A nanobody against a DNA polymerase beta domain-containing protein, one replacement at a time

The target is a DNA polymerase beta domain-containing protein from Nitrospirota, and the sequence used may be one domain of it.

Target sequence: MLKRKPSSLLEVIGVLREHKDTLVNKFGVTDIAVFGSYVRNEQKKRSDIDILVELKQEYETFNNYMELVFFLEKKMRGKVDVVMKEGIRKELRSIILQEAVPV

Starting nanobody: QVQLVESGGGLVQAGGSLRLSCAASESLFSFRAVGWFRQAPGPEREFVATIVIRPDLTYYRNSVKGRFTISRDNAKNTVYLQMNNMKPEDTAVYYCAALGDSPDDGEGEFQYWGQGTQVTVSS

Modelled complex:
Amino acid sequence: MLKRKPSSLLEVIGVLREHKDTLVNKFGVTDIAVFGSYVRNEQKKRSDIDILVELKQEYETFNNYMELVFFLEKKMRGKVDVVMKEGIRKELRSIILQEAVPV
Amino acid sequence: QVQLVESGGGLVQAGGSLRLSCAASESLFSFRAVGWFRQAPGPEREFVATIVIRPDLTYYRNSVKGRFTISRDNAKNTVYLQMNNMKPEDTAVYYCAALGDSPDDGEGEFQYWGQGTQVTVSS
């Protein structure tokens, strides 16, 4: 049980693995990865946690997305930026996909 | 004291276009999401479109995809709904709504609402 916001990539991955069944079964997650400052070991206390996801097509709704975000923020005790793989801006796609660490 | 003010509603012929504006009384970055809902005669207000402020994602009701576009101007604290190829079933009162970005805000429910603007699409 996490008592504070994760300070390392390993801690972020641990939270995601702990809740993987919920992510898959409730929110329709088919793929999940960490990217951004936690992967580059550049995170600060106020850094958001950057998560890349794929969802089953029937789960790609605003309500499901926001519930997923709030669920992760509760478990991470901090702000989480959830990025859909299909929603990555074109100019950032190769950078994000190359650095992403799958869970 | 968040205020949302809609404008741009009116009468339009089928196939025509309208652009709705939602001016917020504070920075858009104080919100998680801003969106548009509508209510035709009937019991429920229905989702139309939202923009998640960070990481700038948009979502649409299936029946408006390809016809409606939500966008924003951060400098003007304004969110827009461009409505093209309008149909009689788009007739409704359109409401702007915002979801707060504070940890103390209610989860999952839009807290701030405008008064609405009437949109009528004639055949």

Every structure and every outcome described here was computed, not measured: each mutant was judged by how well its modelled complex with the target held together. Residues are numbered sequentially along each chain.

The first mutant carried three replacements, Y59K, L99Q and E107Q. In the starting design, Y59, in CDR2, lay against the target's T61, F62 and Y65. L99, in CDR3, lay against the target's F70, and E107, also in CDR3, had no steady partner. Honestly, this mutant looked like a large step backward in the predictions, and the starting design remained the running best. The model no longer placed the binder with confidence, so no new contacts can be read. Two nonpolar contacts had been given polar or charged side chains, which probably hurt, but the trial cannot say which replacement mattered most.

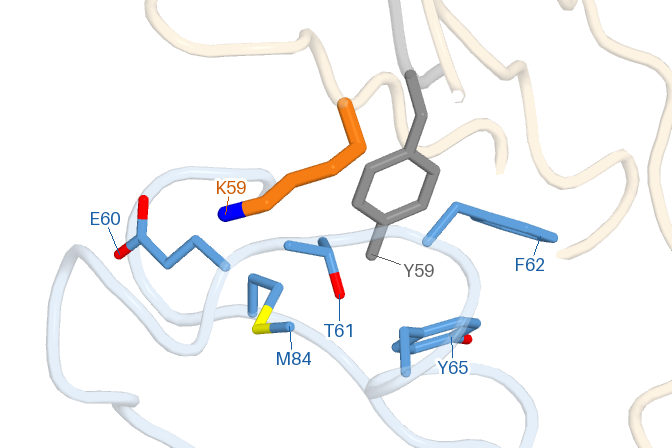
Y59K, with the old side chain in gray, the new one in orange and the target's E60, T61, F62, Y65 and M84 in blue. The close-ups each come from a single predicted structure, whose polar contacts are dashed; a bond that most other predictions lack is treated as absent in the text.

The second mutant changed position 59 alone, with Y59D. The tyrosine being removed was the same one that covered the target's T61, F62 and Y65. Adding Y59D to the binder was predicted to make binding weaker, and the starting design was kept. Again the binding pose was not predicted with confidence. A small, negatively charged side chain is a likely mismatch for the aromatic rings of F62 and Y65, and the target's E60 nearby is negative as well.

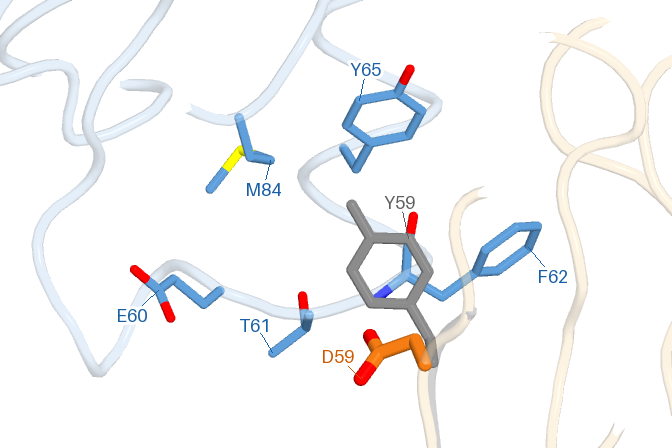
Y59D, laid onto the earlier design's pose, with the target's E60, T61, F62, Y65 and M84.

Another mutant combined A33M, T50V and L57V. A33 in CDR1 and T50 in CDR2 both touched the target's F62, while L57 in CDR2 touched Y65. In this binder, the three replacements together reduced predicted binding, and the running best did not change. No reliable contacts came out of the model. All three new side chains are nonpolar, so loss of greasy character is not the obvious explanation; altered size and shape around F62 and Y65 may be, though the replacements were not separated.

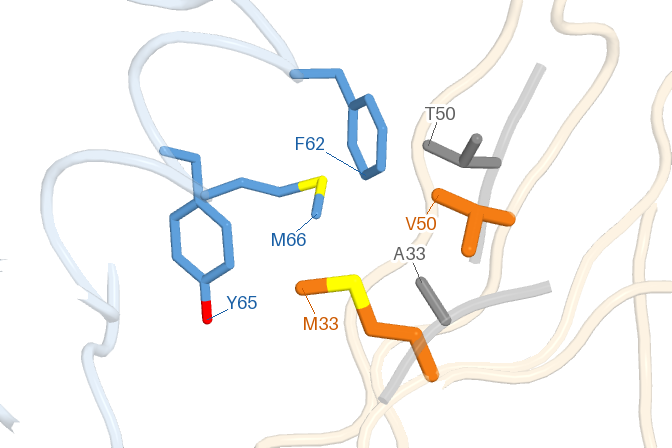
A33M and T50V, with the target's F62, Y65 and M66.

R32S came next, in CDR1. R32 formed a salt bridge with the target's E73, although it also sat close to K79, which carries the same positive charge. Entry R32S, predicted effect: strongly unfavorable for binding. The starting design stayed in place, and the mutant's pose was too uncertain to interpret. Serine is short and uncharged, so it cannot replace the salt bridge to E73, which is the likeliest reason for the loss.

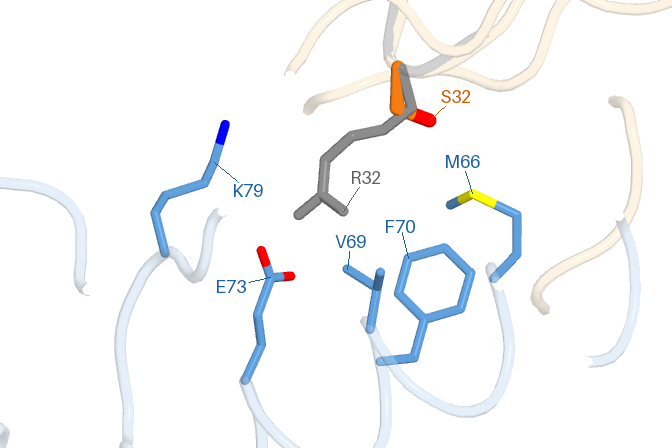
R32S, laid onto the earlier design's pose, with the target's M66, V69, F70, E73 and K79.

The mutant after that joined A33S, L57F and Y59L. The residues replaced were A33, against the target's F62; L57, against Y65; and Y59, against T61, F62 and Y65. Honestly, the combination looked like a large step backward by prediction, and it was not carried forward. The model gave no trustworthy new contacts. Leucine at 59 is nonpolar but lacks an aromatic ring, which may have counted against it; the other two replacements could equally have contributed.

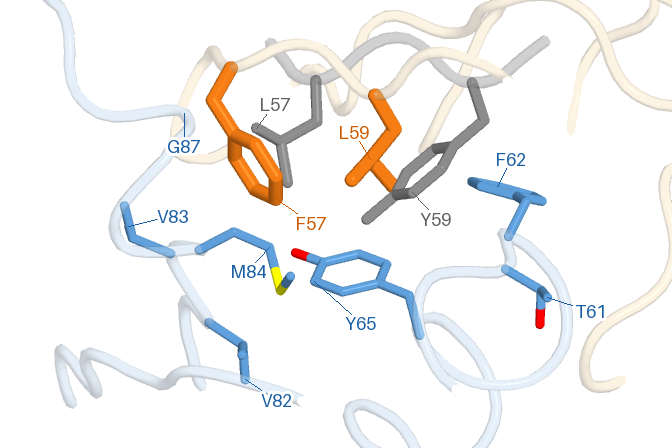
Y59L and L57F, with the target's T61, F62, Y65, V82, V83, M84 and G87.

R32Y returned to the arginine that paired with the target's E73 near K79. Adding R32Y to the binder was expected to make binding weaker, and the running best was still the starting design. The complex was once more modelled without a confident pose. Tyrosine is large and aromatic but carries no positive charge, so size alone probably does not make up for the lost salt bridge.

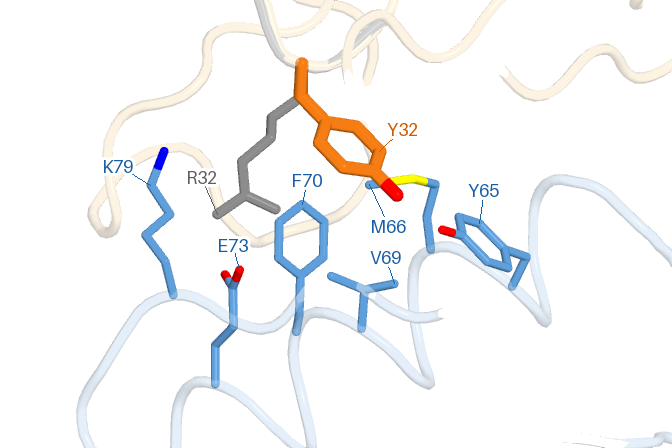
R32Y, laid onto the earlier design's pose, with the target's Y65, M66, V69, F70, E73 and K79.

E107T tested a CDR3 residue with no steady contact on the target. In this binder, E107T did not noticeably alter predicted binding, and the starting design was retained. T107 made no steady contact either, while the binder's L57, unchanged itself, picked up a contact with the target's M84. A side chain that is not engaged has little to lose, which would fit the flat result.

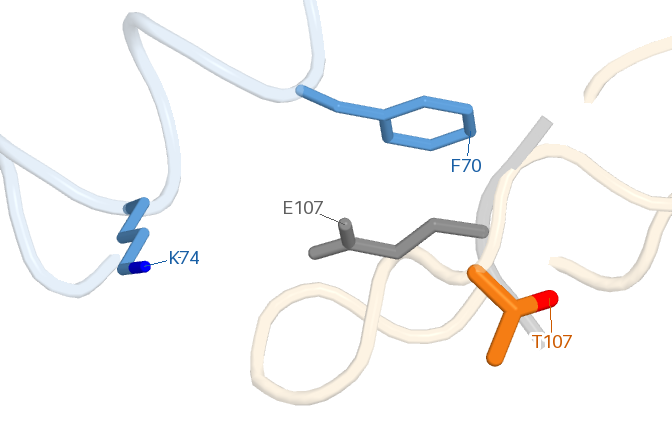
E107T, with the target's F70 and K74.

F29S replaced a CDR1 phenylalanine that also had no steady target contact. Entry F29S, predicted effect: about neutral for binding, so the starting design was kept. S29 remained out of contact. Elsewhere, the binder's Y59 lost its contact with the target's Y65, without a clear cost. Phenylalanine is far larger and greasier than serine, so the small effect suggests that this position does little at the interface.

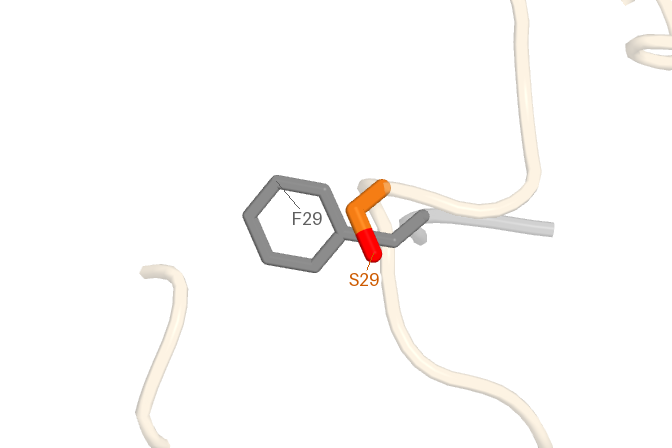
F29S, where no target residue is close enough to be drawn.

G108A altered a CDR3 glycine that made only marginal contact with the target's F70. Honestly, this mutant looked like a large improvement in the predictions, and it replaced the starting design as the running best. A108 now lay against the target's N63 and M66, and its backbone formed a hydrogen bond to E67. The binder's S102 also gained a contact with F70. Alanine's one extra methyl group probably gave the loop a little more nonpolar surface to set against the target's helix.

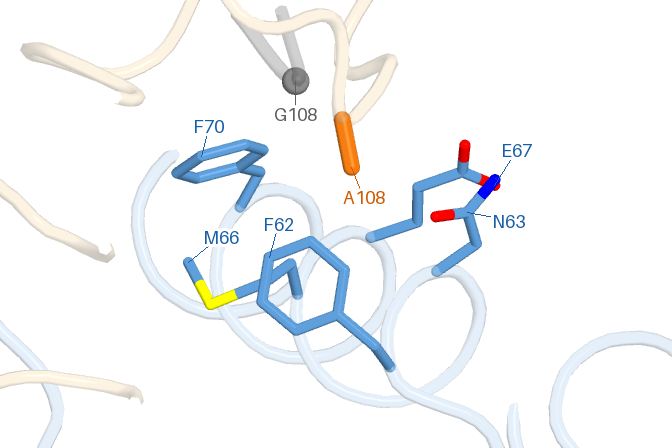
G108A, with the target's F62, N63, M66, E67 and F70.

With A108 in place, Y59F was tried. Y59 still covered the target's T61, F62 and Y65, and the replacement kept the ring but dropped the hydroxyl group. Adding Y59F to the binder was predicted to make binding tighter, and the mutant became the new running best. F59 kept all three neighbors and added E60. Among nonpolar and aromatic partners, a side chain without a polar hydroxyl is a likely better fit.

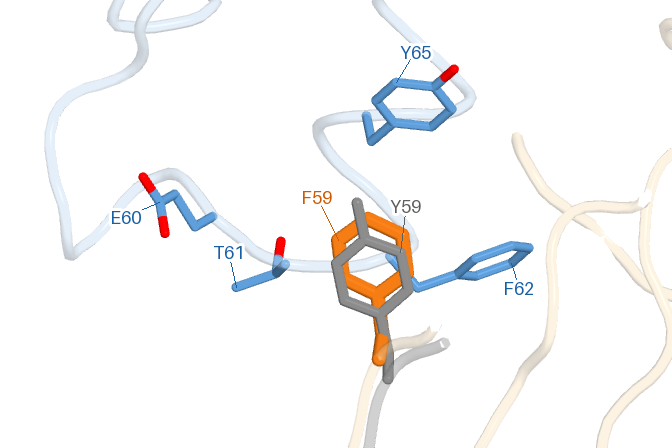
Y59F, with the target's E60, T61, F62 and Y65.

V52R was then made in the binder carrying A108 and F59. V52, in CDR2, touched the target's F62, Y65 and M66. In this binder, V52R greatly reduced predicted binding, so the running best was unchanged. Here the pose could be read: R52 formed a hydrogen bond to Y65 and still touched Y65 and M66, but the contact with F62 was gone. One new hydrogen bond apparently did not repay the cost of placing a long, charged side chain on a largely nonpolar patch.

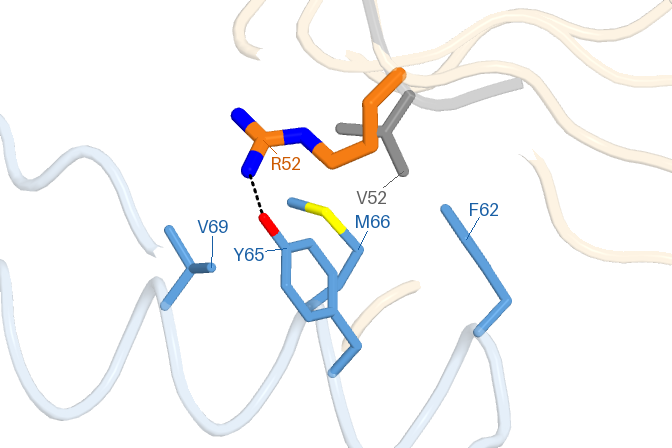
V52R, with the target's F62, Y65, M66 and V69.

The following mutant combined R32K, D104G and G106Y. R32 held its salt bridge with the target's E73 close to K79. D104 grazed K74, and G106 made slight contact with E67 and F70. Entry R32K, D104G and G106Y, predicted effect: unfavorable for binding. It was set aside. K32 kept the salt bridge to E73 and also touched M66 and F70; Y106 lay against F70, while G104 touched nothing steadily and the binder's S102 lost its contact with F70. The contacts alone do not explain the decline, and the three replacements cannot be told apart.

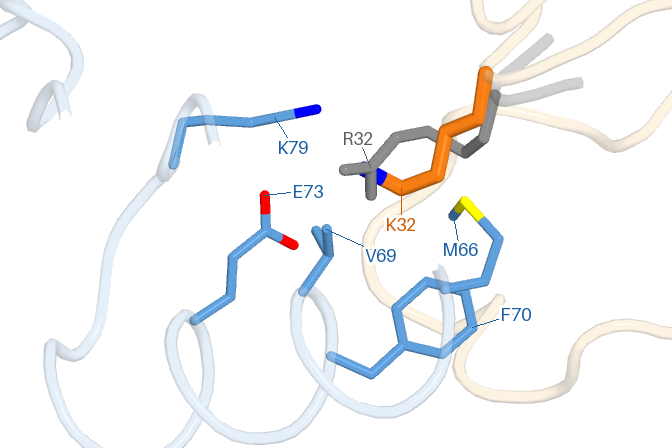
R32K, with the target's M66, V69, F70, E73 and K79.

V52L, P55S and F59Y were introduced together. V52 touched the target's F62, Y65 and M66; P55 touched V83; and F59 touched E60, T61, F62 and Y65. Honestly, this mutant looked like a large step backward in the modelling, and the binder with A108 and F59 remained the running best. L52 kept all of its contacts. S55 lost V83, Y59 kept only T61 and F62, and the binder's L57 let go of M84. Restoring the tyrosine undid a replacement that had helped by itself, so it probably accounts for part of the loss, but the shares of the other two are unknown.

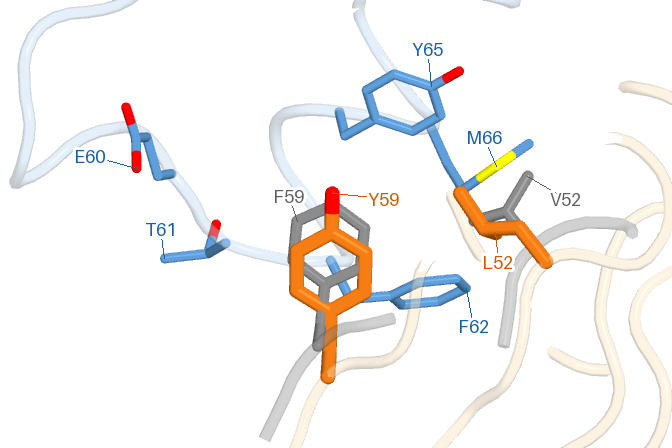
F59Y and V52L, with the target's E60, T61, F62, Y65 and M66.

D104E lengthened a CDR3 side chain that had only brushed the target's K74. Adding D104E to the binder was expected to make binding no different, and the running best stayed as it was. E104 made no steady contact. The negative charge was preserved and there was little contact to lose, which fits a flat result.

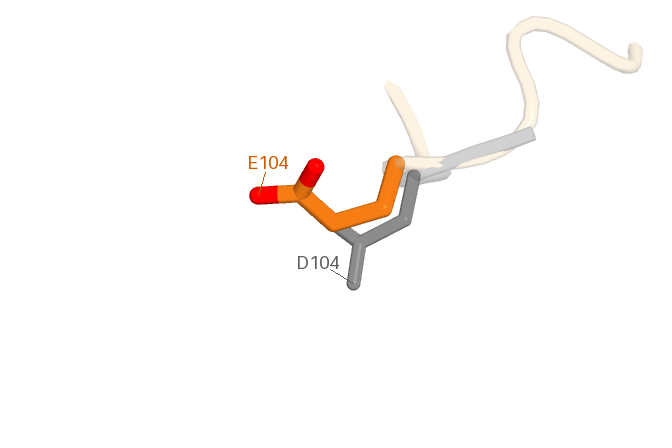
D104E, where no target residue is close enough to be drawn.

R54Q removed a positive charge from CDR2. In the running best, R54 had only a marginal contact with the target's D81, although in the starting design it had formed a salt bridge with D48. In this binder, R54Q left predicted binding about the same, and it was not carried forward. Q54 touched D81 just as lightly. With no firm salt bridge in place at that stage, losing the charge probably cost little.

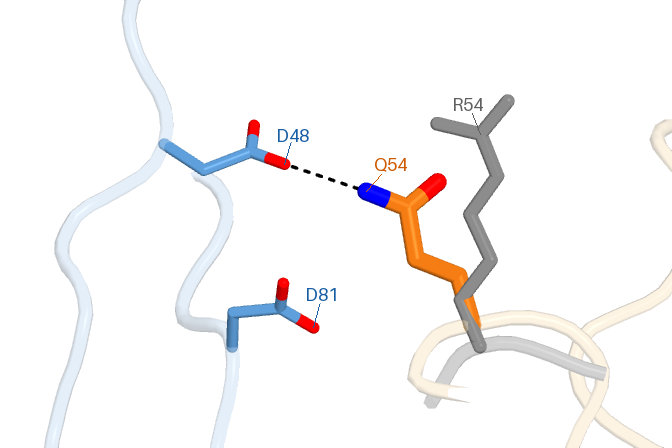
R54Q, with the target's D48 and D81.

A further mutant held P55W, F59L and E107Q. P55 touched the target's V83, F59 covered E60, T61, F62 and Y65, and E107 made slight contact with E67 and F70. Entry P55W, F59L and E107Q, predicted effect: strongly unfavorable for binding. The running best was kept. W55 moved to D81, L59 retained only F62, and Q107 was no better engaged than E107. The binder's R54 and D101 gained salt bridges with D81 and K79, yet these did not rescue the mutant. The shrunken contact at 59 is a plausible cause, though not an isolated one.

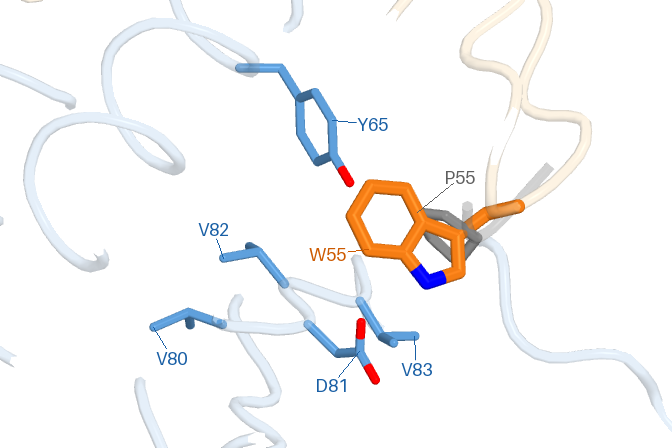
P55W, with the target's Y65, V80, D81, V82 and V83.

P55N, D56V and L57I changed three neighboring residues of CDR2. P55 touched the target's V83, D56 touched nothing steadily, and L57 touched Y65 and M84. Honestly, this mutant looked like an improvement by prediction, and it became the running best, with A108 and F59 retained. N55 formed hydrogen bonds to Y65 and D81 and, through its side chain, to the backbone of V82. V56 stayed out of contact, I57 kept Y65 but not M84, and the binder's V52 gave up F62 and M66. The polar asparagine's new hydrogen bonds are the likeliest gain, but the three replacements were never tested apart.

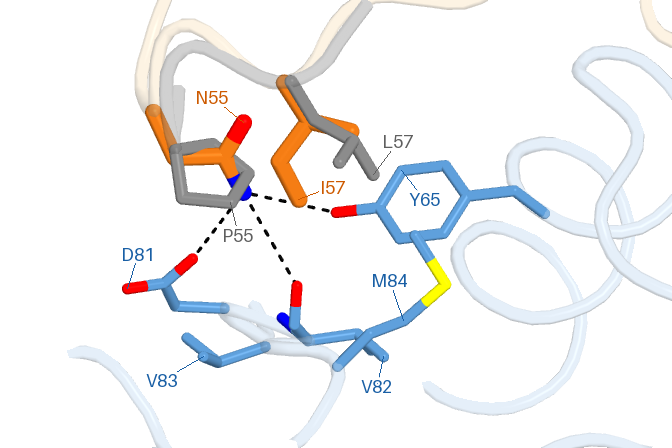
P55N and L57I, with the target's Y65, D81, V82, V83 and M84.

F59R was made in this new background, where F59 touched the target's E60, T61, F62, Y65 and M84. Adding F59R to the binder was predicted to make binding much weaker, and the running best held. No confident pose emerged. Arginine could in principle attract the negative E60, but it would give up the aromatic ring that lay among F62, Y65 and M84, and that loss probably dominated.

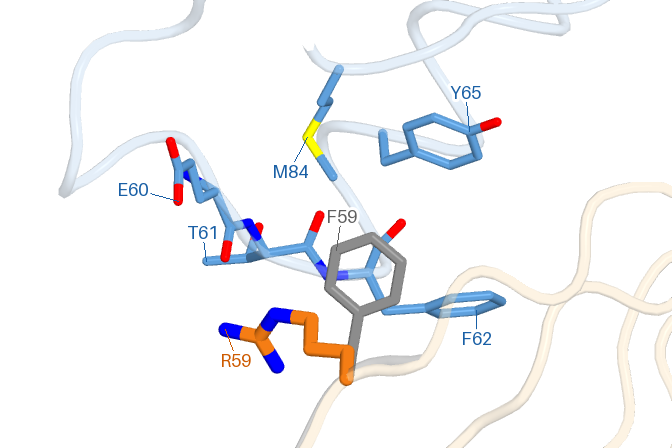
F59R, laid onto the earlier design's pose, with the target's E60, T61, F62, Y65 and M84.

R32Q, V52Y and F59N were combined in one mutant. R32 paired with the target's E73 near K79, V52 touched Y65, and F59 covered E60, T61, F62, Y65 and M84. In this binder, the three replacements together greatly reduced predicted binding, and the running best was left unchanged. The modelled pose was not dependable. Losing both the charge at 32 and the aromatic ring at 59 is a reasonable explanation, with the contribution of V52Y unresolved.

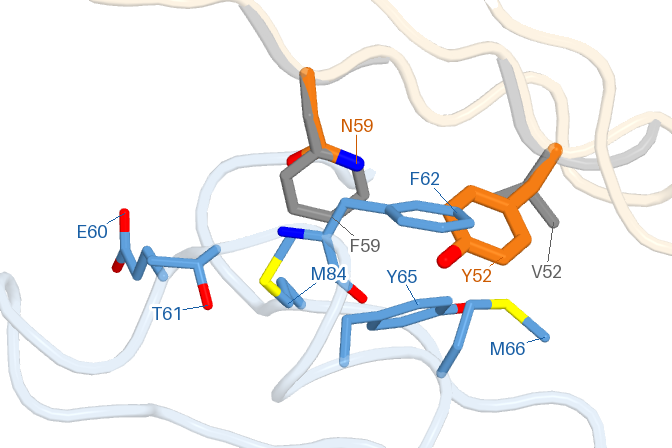
F59N and V52Y, laid onto the earlier design's pose, with the target's E60, T61, F62, Y65, M66 and M84.

The overall best was therefore the binder carrying P55N, D56V, L57I, Y59F and G108A. It was predicted to be far better than the starting design, with a confidently modelled interface.

Final design: QVQLVESGGGLVQAGGSLRLSCAASESLFSFRAVGWFRQAPGPEREFVATIVIRNVITFYRNSVKGRFTISRDNAKNTVYLQMNNMKPEDTAVYYCAALGDSPDDGEAEFQYWGQGTQVTVSS

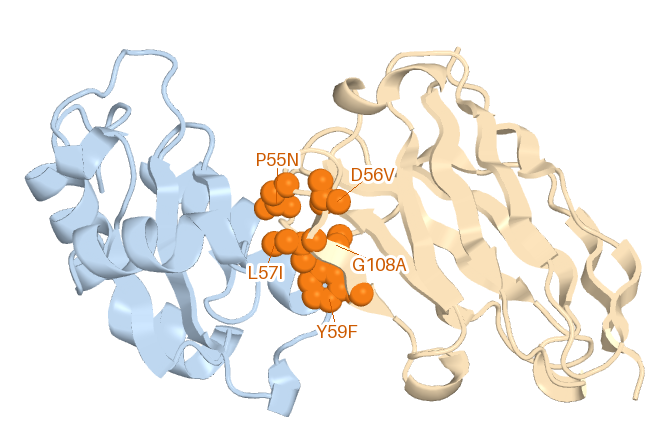
The whole final complex, with the target in pale blue, the binder in pale orange and the side chains that differ from the start as orange spheres.

What this target wants from a binder, as far as the predictions go, is first a flat, nonpolar aromatic side chain at position 59, set among the target's E60, T61, F62, Y65 and M84. Phenylalanine was favored over tyrosine. Aspartate and arginine each lowered predicted binding on their own, and lysine, leucine and asparagine appeared only in combinations that did badly.

Position 32 favors arginine, facing the target's E73. Serine and tyrosine were each predicted to be worse, and glutamine fell within a losing combination. Lysine kept the salt bridge but also came in a losing group, so its own merit is unsettled. Position 52 favors a small nonpolar side chain against Y65: arginine was strongly disfavored alone, while leucine and tyrosine were never tested alone.

In CDR3, position 108 favors alanine over glycine, beside the target's N63, M66 and E67. At position 55, asparagine can reach Y65, D81 and V82 with hydrogen bonds, and it belonged to a favored trio with V56 and I57; serine and tryptophan there came only in losing combinations. Nearby, A33, T50, L99 and F110 supply further contacts with F62, and L99 also meets M66 and F70. Replacements at the first three fared badly, but always in company, so keeping these residues is a cautious choice, not a proven need.

Positions 29, 104 and 107 tolerated single replacements with little predicted change, as did 54 when its arginine was only loosely engaged. The predictions therefore favor protecting the aromatic contact at 59 and the charge at 32, keeping charge away from the nonpolar patch around F62 and Y65, and looking for gains where a loop lies close to the target but is not yet making full use of it.